# A nanobody against a helical face of a bacterial macro domain

The surface covered by this nanobody was mostly helix, rich in glutamate and arginine, with a short loop and a strand alongside it. The target was a bacterial macro domain-containing protein. All structures and effects here came from computation, and none from experiment.

Target sequence: MDALAHGCNCAGAMGRGIAVEFKRRWPQMYEEYRARCRSGELTLGKVFPWQTEDRWIYNLGTQAHWRTRAELTAVVSSVELMLTHAAEHGVRSIAMPRIAAGLGGLEWHDVEAAIAPAVAAHEITVVVYQLP

Starting nanobody: QVKLQQSGGGLVQPGGSLRLSCAASESISGNYIMGWYRQAPGNQRELVATIFSDGDTDYADSVKGRFTISRDNAKNTVYLQMNNLEPGDTAVYYCNLVLIFSDDNRIEYWGQGTQVTVSS

Structure prediction before any mutation:
């Protein structure tokens, strides 16, 4: 996959779920994500792209705080910004979990339906995965 | 262009202490992160300690409680106080500065590296 994406809160915590593995794998990304949250530069509906040696990581601002539900409009906006950035950088494939579902509190079918138009507007393959 | 000049380091016995310094060539404002990384032969470079523009700090688990990062804004200098050193702390230590901008831009600077050797 040319890129990975995940949902994150805008309060600067990656302490649960798949976000823990992203923090462990890319600690500098986590520190910069935290700095951007603290400064107000990463907010609901925004995206923080991070380039590794072999792929992009997209941190999607889907929750205002880790204790709050994800917001559907923020999911859509952050996915649209991700896809725009991906197109500009030659990213052709993105893998992501069922963002905003589970701990984010949204129903996956609503999220999927809401982001489908943005995905269809780009020549980028989006693969949704589930952990066992 | 910011330049990071490191000093300190050297050879120390287990249980000893060292203080590393990293002086920036100009004052740093805005949203930024300064920190220390280390790299032992054959290993990937790892993040050791971070200080944010607002003064908050973060540490790798392996050094928490033994290392302290601090900053002197008047001298544009960041320090790493390393106490109770262990042979596993042997590495080249690098100072790092990241300037963070609102449009997803970033500029990253590295110091020249300082050898720390902990041996009995």
């Amino acid at each position: 996959m040319d890129a990975l994406a995940h949902g994150c809160n805008c309060a600067g915590a990656m302490g649960r779920g798949i976000a823990v593995e992203f923090k462990r794998r890319w600690p500098q990304m986590y520190e910069e994500y935290r700095a951007r949250c603290r400064s107000g530069e990463l907010t609901l509906g925004k995206v923080f792209p991070w380039q590794t040696e072999d792929r992009w990581i997209y941190n999607l601002g889907t929750q205002a705080h880790w204790r709050t539900r994800a917001e559907l409009t923020a999911v859509v906006s952050s996915v649209e910004l991700m896809l725009t950035h991906a197109a500009e950088h030659g990213v052709r494939s993105i893998a992501m979990p069922r963002i905003a579902a589970g701990l984010g509190g949204l129903e996956w079918h609503d999220v999927e339906a809401a982001i489908a138009p943005a995905v269809a507007a780009h020549e980028i393959t989006v693969v949704v995965y589930q952990l066992p | 262009q910011v330049k990071l000049q490191q000093s300190g380091g050297g050879l120390v016995q287990p249980g000893g202490s060292l203080r590393l310094s990293c002086a920036a060539s100009e004052s740093i404002s805005g949203n930024y992160i300064m920190g220390w990384y280390r790299q032992a032969p054959g290993n990937q470079r790892e993040l050791v300690a971070t200080i944010f523009s607002d003064g908050d700090t973060d540490y790798a688990d392996s050094v928490k409680g033994r290392f302290t990062i601090s900053r002197d804004n008047a001298k544009n200098t960041v320090y790493l106080q390393m106490n109770n050193l262990e042979p596993g702390d042997t590495a080249v230590y690098y100072c790092n500065l990241v300037l963070i901008f609102s449009d997803d831009n970033r500029i990253e600077y590295w110091g020249q590296g300082t050898q720390v050797t902990v041996s009995s």

Numbering is sequential along each chain, not by an antibody scheme. A script chose the substitutions, always in the binder, and each mutant was built on the running best and compared with it.

## The CDR loops along the helix

F52I/D58S was level with the starting design by the score. In CDR2, Ile52 kept the phenylalanine's contacts with the target's Arg34 and Ala35 and traded Glu31 for Arg38. Asp58 had formed a salt bridge with Arg34 but sat close to the like-charged Glu31, whereas Ser58 hydrogen-bonded to that glutamate. Gains and losses may have cancelled.

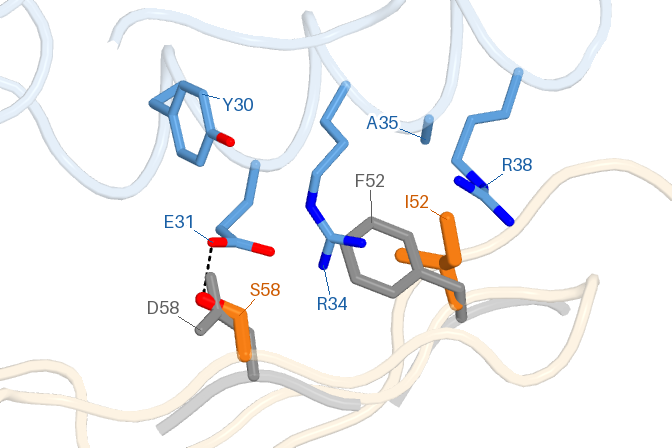
F52I/D58S near the target's Glu31, Arg34, Ala35 and Arg38, with old side chains gray, new ones orange and target residues blue. Each close-up shows one of several predicted models, with close polar atoms joined by dashes; the text follows the consensus of the predictions, so the two can differ.

D54G/S102K made no appreciable difference in silico, so the start remained the running best. Gly54 gave up a salt bridge to the target's Arg38, while Lys102 in CDR3 lay against Glu41 as serine had. That bridge may have been dispensable because the binder's Asp56 also paired with Arg38.

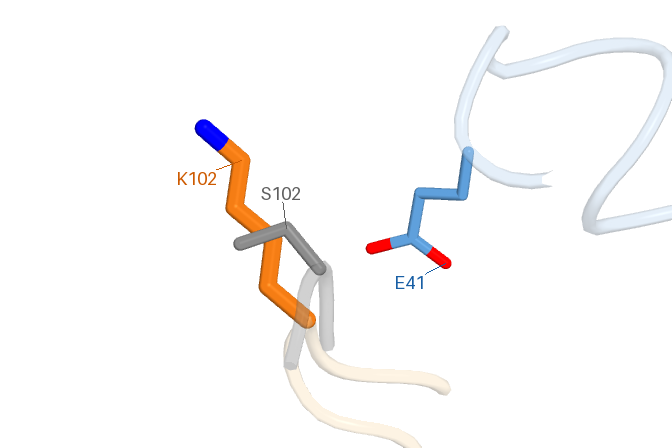
S102K beside the target's Glu41.

I33E/T50R was a far poorer predicted binder and could not be placed reliably on the target. Ile33 in CDR1 had rested on the target's Glu31, Glu32 and Ala35, and Thr50 in CDR2 on Glu31. The new glutamate probably faced repulsion, and arginine may have been too long despite its complementary charge.

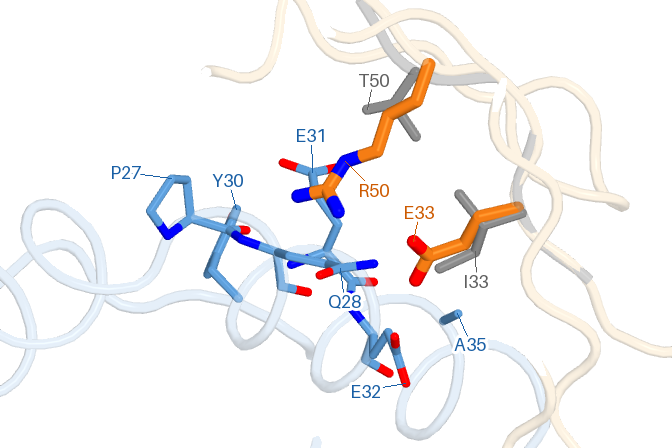
I33E/T50R overlaid on the earlier pose, near the target's Glu31, Glu32 and Ala35.

F52L/D58N outperformed the start in silico and became the running best. Leu52 stayed against the target's Arg34 and Ala35 but left Glu31. Asn58 gave up the Arg34 salt bridge and replaced the like-charge encounter with Glu31 by a hydrogen bond. Framework Tyr37 lost its hydrogen bond to the target's Gln28. Relieving repulsion cannot be the whole explanation, since Ser58 had done that too. Asparagine's added packing against Glu31, or leucine's shape, may have mattered.

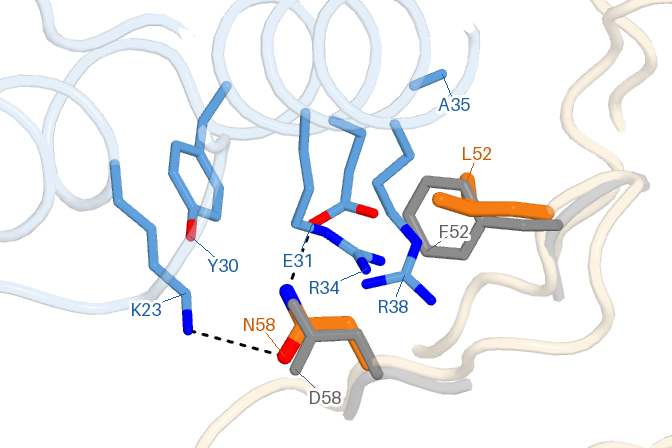
F52L/D58N with the target's Glu31, Arg34, Ala35 and Arg38.

## The end of the helix and the interface margins

N31I/N58D was predicted to destabilize the complex severely, leaving its geometry uncertain. Isoleucine could not reproduce the hydrogen bonds from the binder's Asn31 to the target's Ser39 and Glu41, and Asp58 restored a negative charge near Glu31. The start had accommodated that aspartate, which casts more suspicion on Ile31.

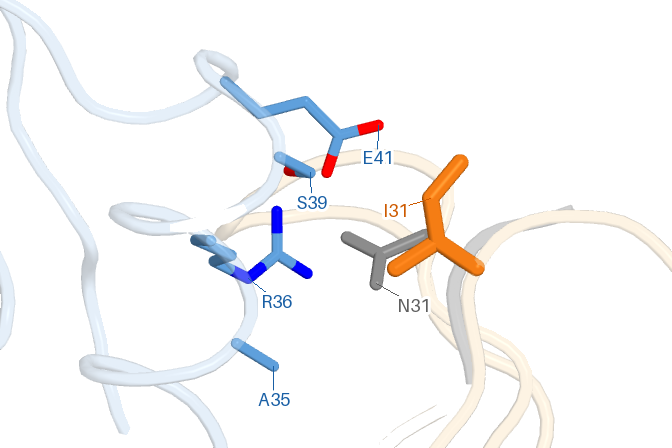
N31I overlaid on the earlier pose, beside the target's Ser39 and Glu41.

By the score, D54E/V98K was greatly inferior, and no dependable binding mode emerged. Glu54 preserved the charge that had paired with the target's Arg38. Val98 in CDR3 had only grazed Gln28 and Glu32, so a long, charged lysine may have lacked room there, though the old contacts did not settle the cause.

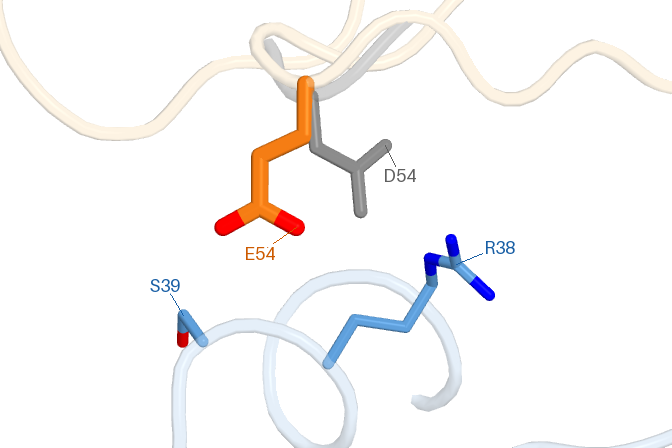
D54E overlaid on the earlier pose, near the target's Arg38 and Ser39.

N31D/I33V underperformed badly in silico, with no trustworthy placement. Both changes were modest, but aspartate removed a hydrogen-bond donor and put a negative charge near the target's Glu41. Valine offered less hydrocarbon to cover Ala35 and the stems of Glu31 and Glu32. Either could have been costly.

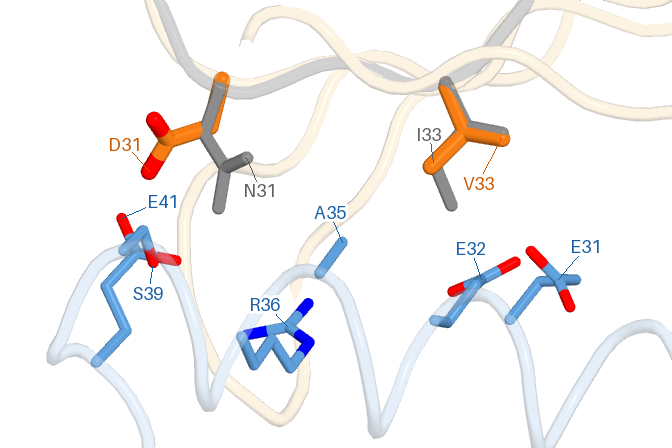
N31D/I33V overlaid on the earlier pose, with the target's Glu31, Glu32, Ala35, Ser39 and Glu41.

## CDR3 and the neighbouring strand

N96D/S102L was a much poorer predicted binder whose position remained unresolved. The binder's Asn96 had merely brushed the target's Gln28, and Ser102 had brushed Glu41. Such faint contacts did not explain the result, though a new charge at the base of CDR3 might have disturbed the loop.

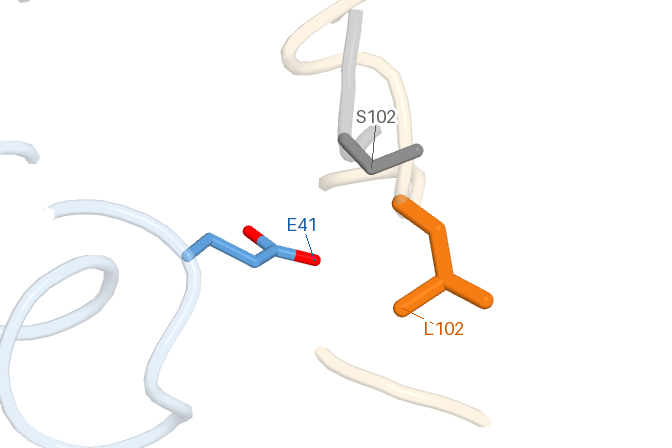
S102L overlaid on the earlier pose, next to the target's Glu41.

The complex was predicted to be strongly destabilized by D104T/R106E, and its arrangement became doubtful. Asp104 had leaned on the target's Pro49, while Arg106 had lain against Trp50 and formed a salt bridge with Glu32. Reversing that charge probably turned attraction into repulsion, although Thr104 was not tested alone.

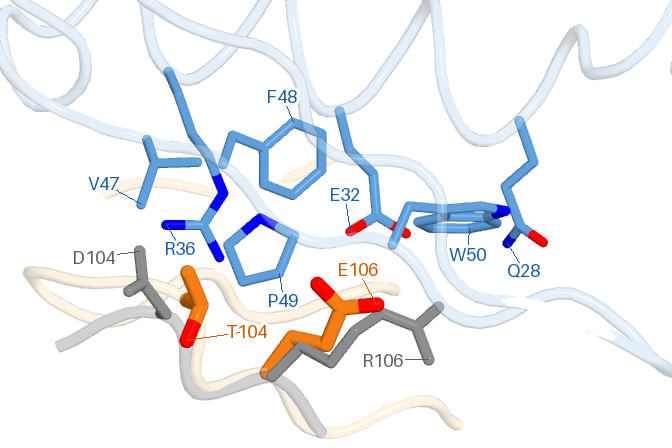
D104T/R106E overlaid on the earlier pose, with the target's Glu32, Pro49 and Trp50.

F101T/D104F was superior by the score and took over as the running best. Where aspartate had met only the target's Pro49, Phe104 also reached Val47 and His85, plausibly a better match for this largely nonpolar patch. Thr101 made no lasting contact, losing the backbone hydrogen bond to the target's Arg36, but the backbones of binder residues Ser102 and Asp103 now bonded to it. The binder's Val98 also settled against Glu32, so the gain may have involved the whole loop.

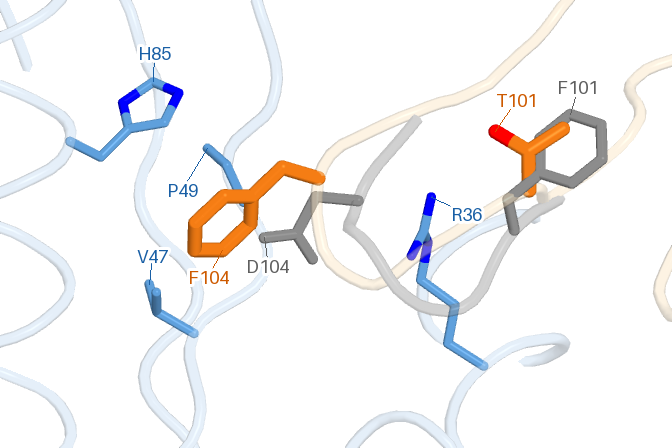
F101T/D104F with the target's Arg36, Val47, Pro49 and His85.

T57Y/R106Y fell far below the new running best by the score and found no convincing orientation. Thr57 in CDR2 had only skimmed the target's Arg34. Tyr106 could in principle lie against Trp50 but could not form a salt bridge with Glu32, again suggesting that the arginine's charge mattered.

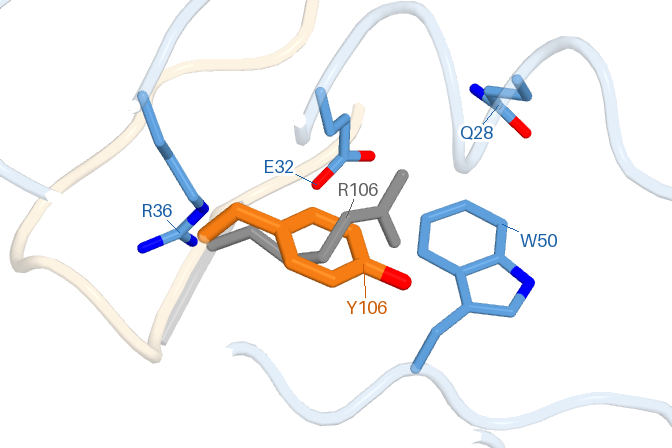
R106Y overlaid on the earlier pose, near the target's Glu32 and Trp50.

## CDR1 and CDR2 against the helix

With N31Q/I33R, the nanobody was a far poorer predicted binder and could not be located with confidence. Glutamine lengthened the amide that had bonded to the target's Ser39 and Glu41. Arginine offered charge to Glu31 and Glu32, but replaced a compact hydrophobe over Ala35. Fit may have counted for more than charge here.

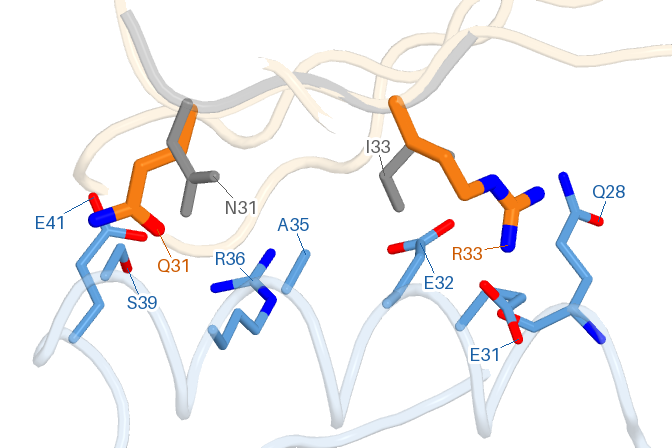
N31Q/I33R overlaid on the earlier pose, with the target's Glu31, Glu32, Ala35, Ser39 and Glu41.

N31T/S102W underperformed the running best in silico. Thr31 touched the target's Ala35 and Ser39 without asparagine's hydrogen bonds to Ser39 and Glu41. Trp102 scarcely reached Glu41 and lost the backbone bond to Arg36. The binder's Asp103 also lost its bond to Arg36 and a salt bridge to the target's Lys46. These polar losses probably outweighed a new contact between the binder's Ile100 and Glu32.

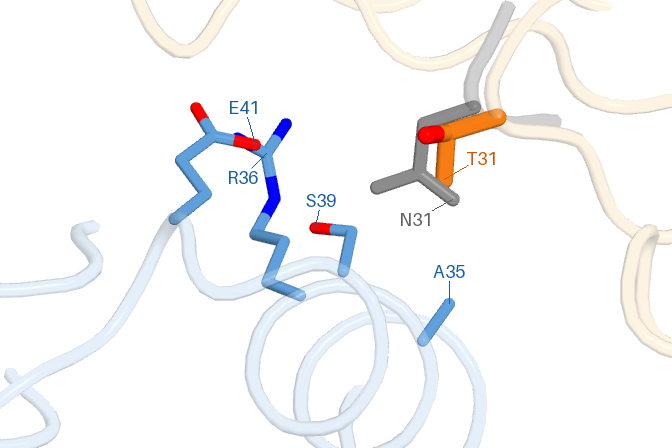
N31T beside the target's Ala35, Ser39 and Glu41.

D54Y/N58S was markedly inferior by the score, with no reliable model of the complex. Tyrosine removed the salt bridge to the target's Arg38, and serine shortened the side chain bonded to Glu31. Since Gly54 and Ser58 had each been tolerated in other combinations, tyrosine's bulk was a plausible cause.

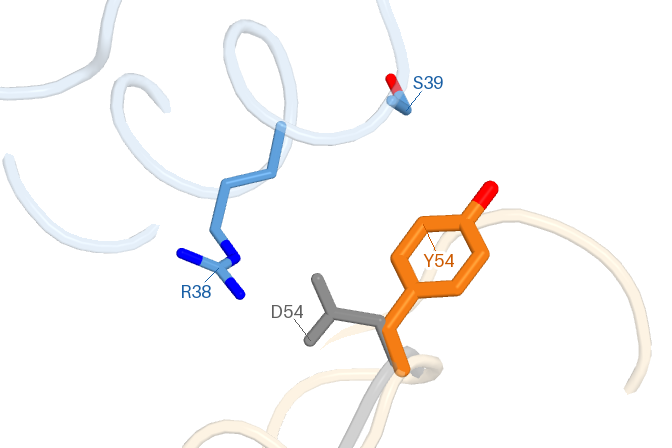
D54Y overlaid on the earlier pose, near the target's Arg38 and Ser39.

## Around the target's Glu31 and Arg36

T50H/D103Y was predicted to destabilize the complex substantially. His50 still touched the target's Glu31 but lacked the hydrogen bond that threonine had made in the running best. Tyr103 kept the backbone bond to Arg36, and exchanged the Lys46 salt bridge for packing there and a hydrogen bond to Val47's backbone. The lost polar pairings may have contributed, but hardly explained so large a drop.

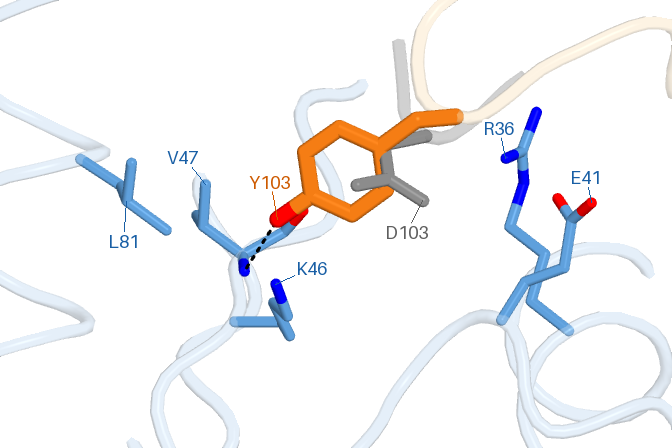
D103Y with the target's Arg36, Lys46 and Val47.

I100L/T101L was a better predicted binder and became the running best. Leu100 lay against the target's Glu32 as well as Arg36, where isoleucine had met only Arg36. Leu101 regained the backbone hydrogen bond to Arg36, and the binder's Phe104 spread onto Arg36, Leu42 and Phe48. Meanwhile, the binder's Asn31 lost its bond to Glu41 and Val98 left Glu32. The leucines may have helped by seating the loop more snugly.

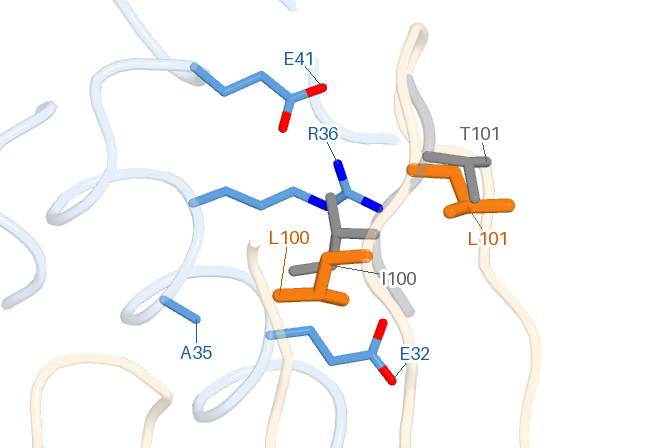
I100L/T101L with the target's Glu32, Ala35 and Arg36.

L100D/N105S underperformed heavily in silico, and its placement was uncertain. Aspartate put a negative charge where leucine had covered the target's Glu32 and Arg36, probably sacrificing packing and repelling the glutamate. Asn105 had bonded to Arg36 through its backbone, which serine could in principle also do.

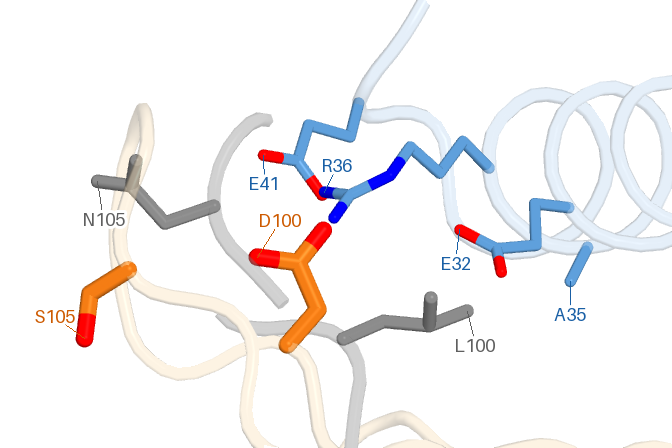
L100D/N105S overlaid on the earlier pose, near the target's Glu32 and Arg36.

## The whole interface

The best design overall carried F52L/D58N/I100L/F101L/D104F. It was a far better predicted binder than the start, with a confidently modelled interface.

Final nanobody: QVKLQQSGGGLVQPGGSLRLSCAASESISGNYIMGWYRQAPGNQRELVATILSDGDTNYADSVKGRFTISRDNAKNTVYLQMNNLEPGDTAVYYCNLVLLLSDFNRIEYWGQGTQVTVSS

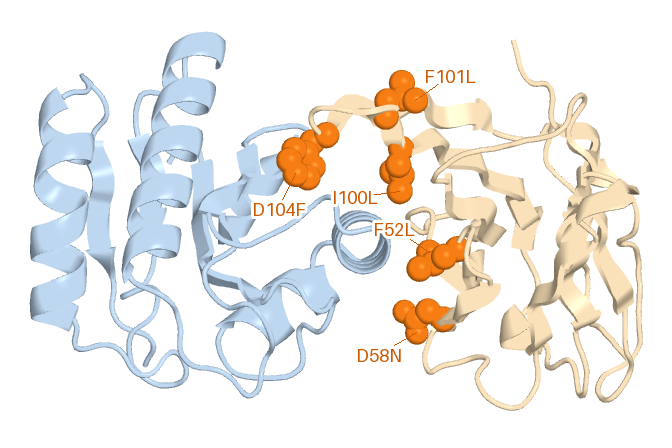
The final complex, with the target pale blue, the binder pale orange and side chains differing from the start as orange spheres.

Because substitutions came in pairs, individual preferences remain inferences. Along the helix, the predictions favor aliphatic side chains at binder positions 33 and 52 over the target's Ala35, and small neutral hydrogen-bonders, Thr50 and Asn58, at its Glu31. They favor keeping the binder's Asn31 for the target's Ser39, and Asp56, supported by Asp54, for its Arg34 and Arg38.

In CDR3, they favor leucines at 100 and 101, backbone hydrogen bonds to the target's Arg36, and an aromatic ring at 104 over its Leu42, Val47, Phe48 and Pro49. They also favor the binder's Arg106 against the target's Glu32 and Trp50.

The predictions argue against acids at binder positions 31, 33, 100 and 106, which face target glutamates, and against long or bulky replacements at 33, 50 and 54, even when the charge looks complementary.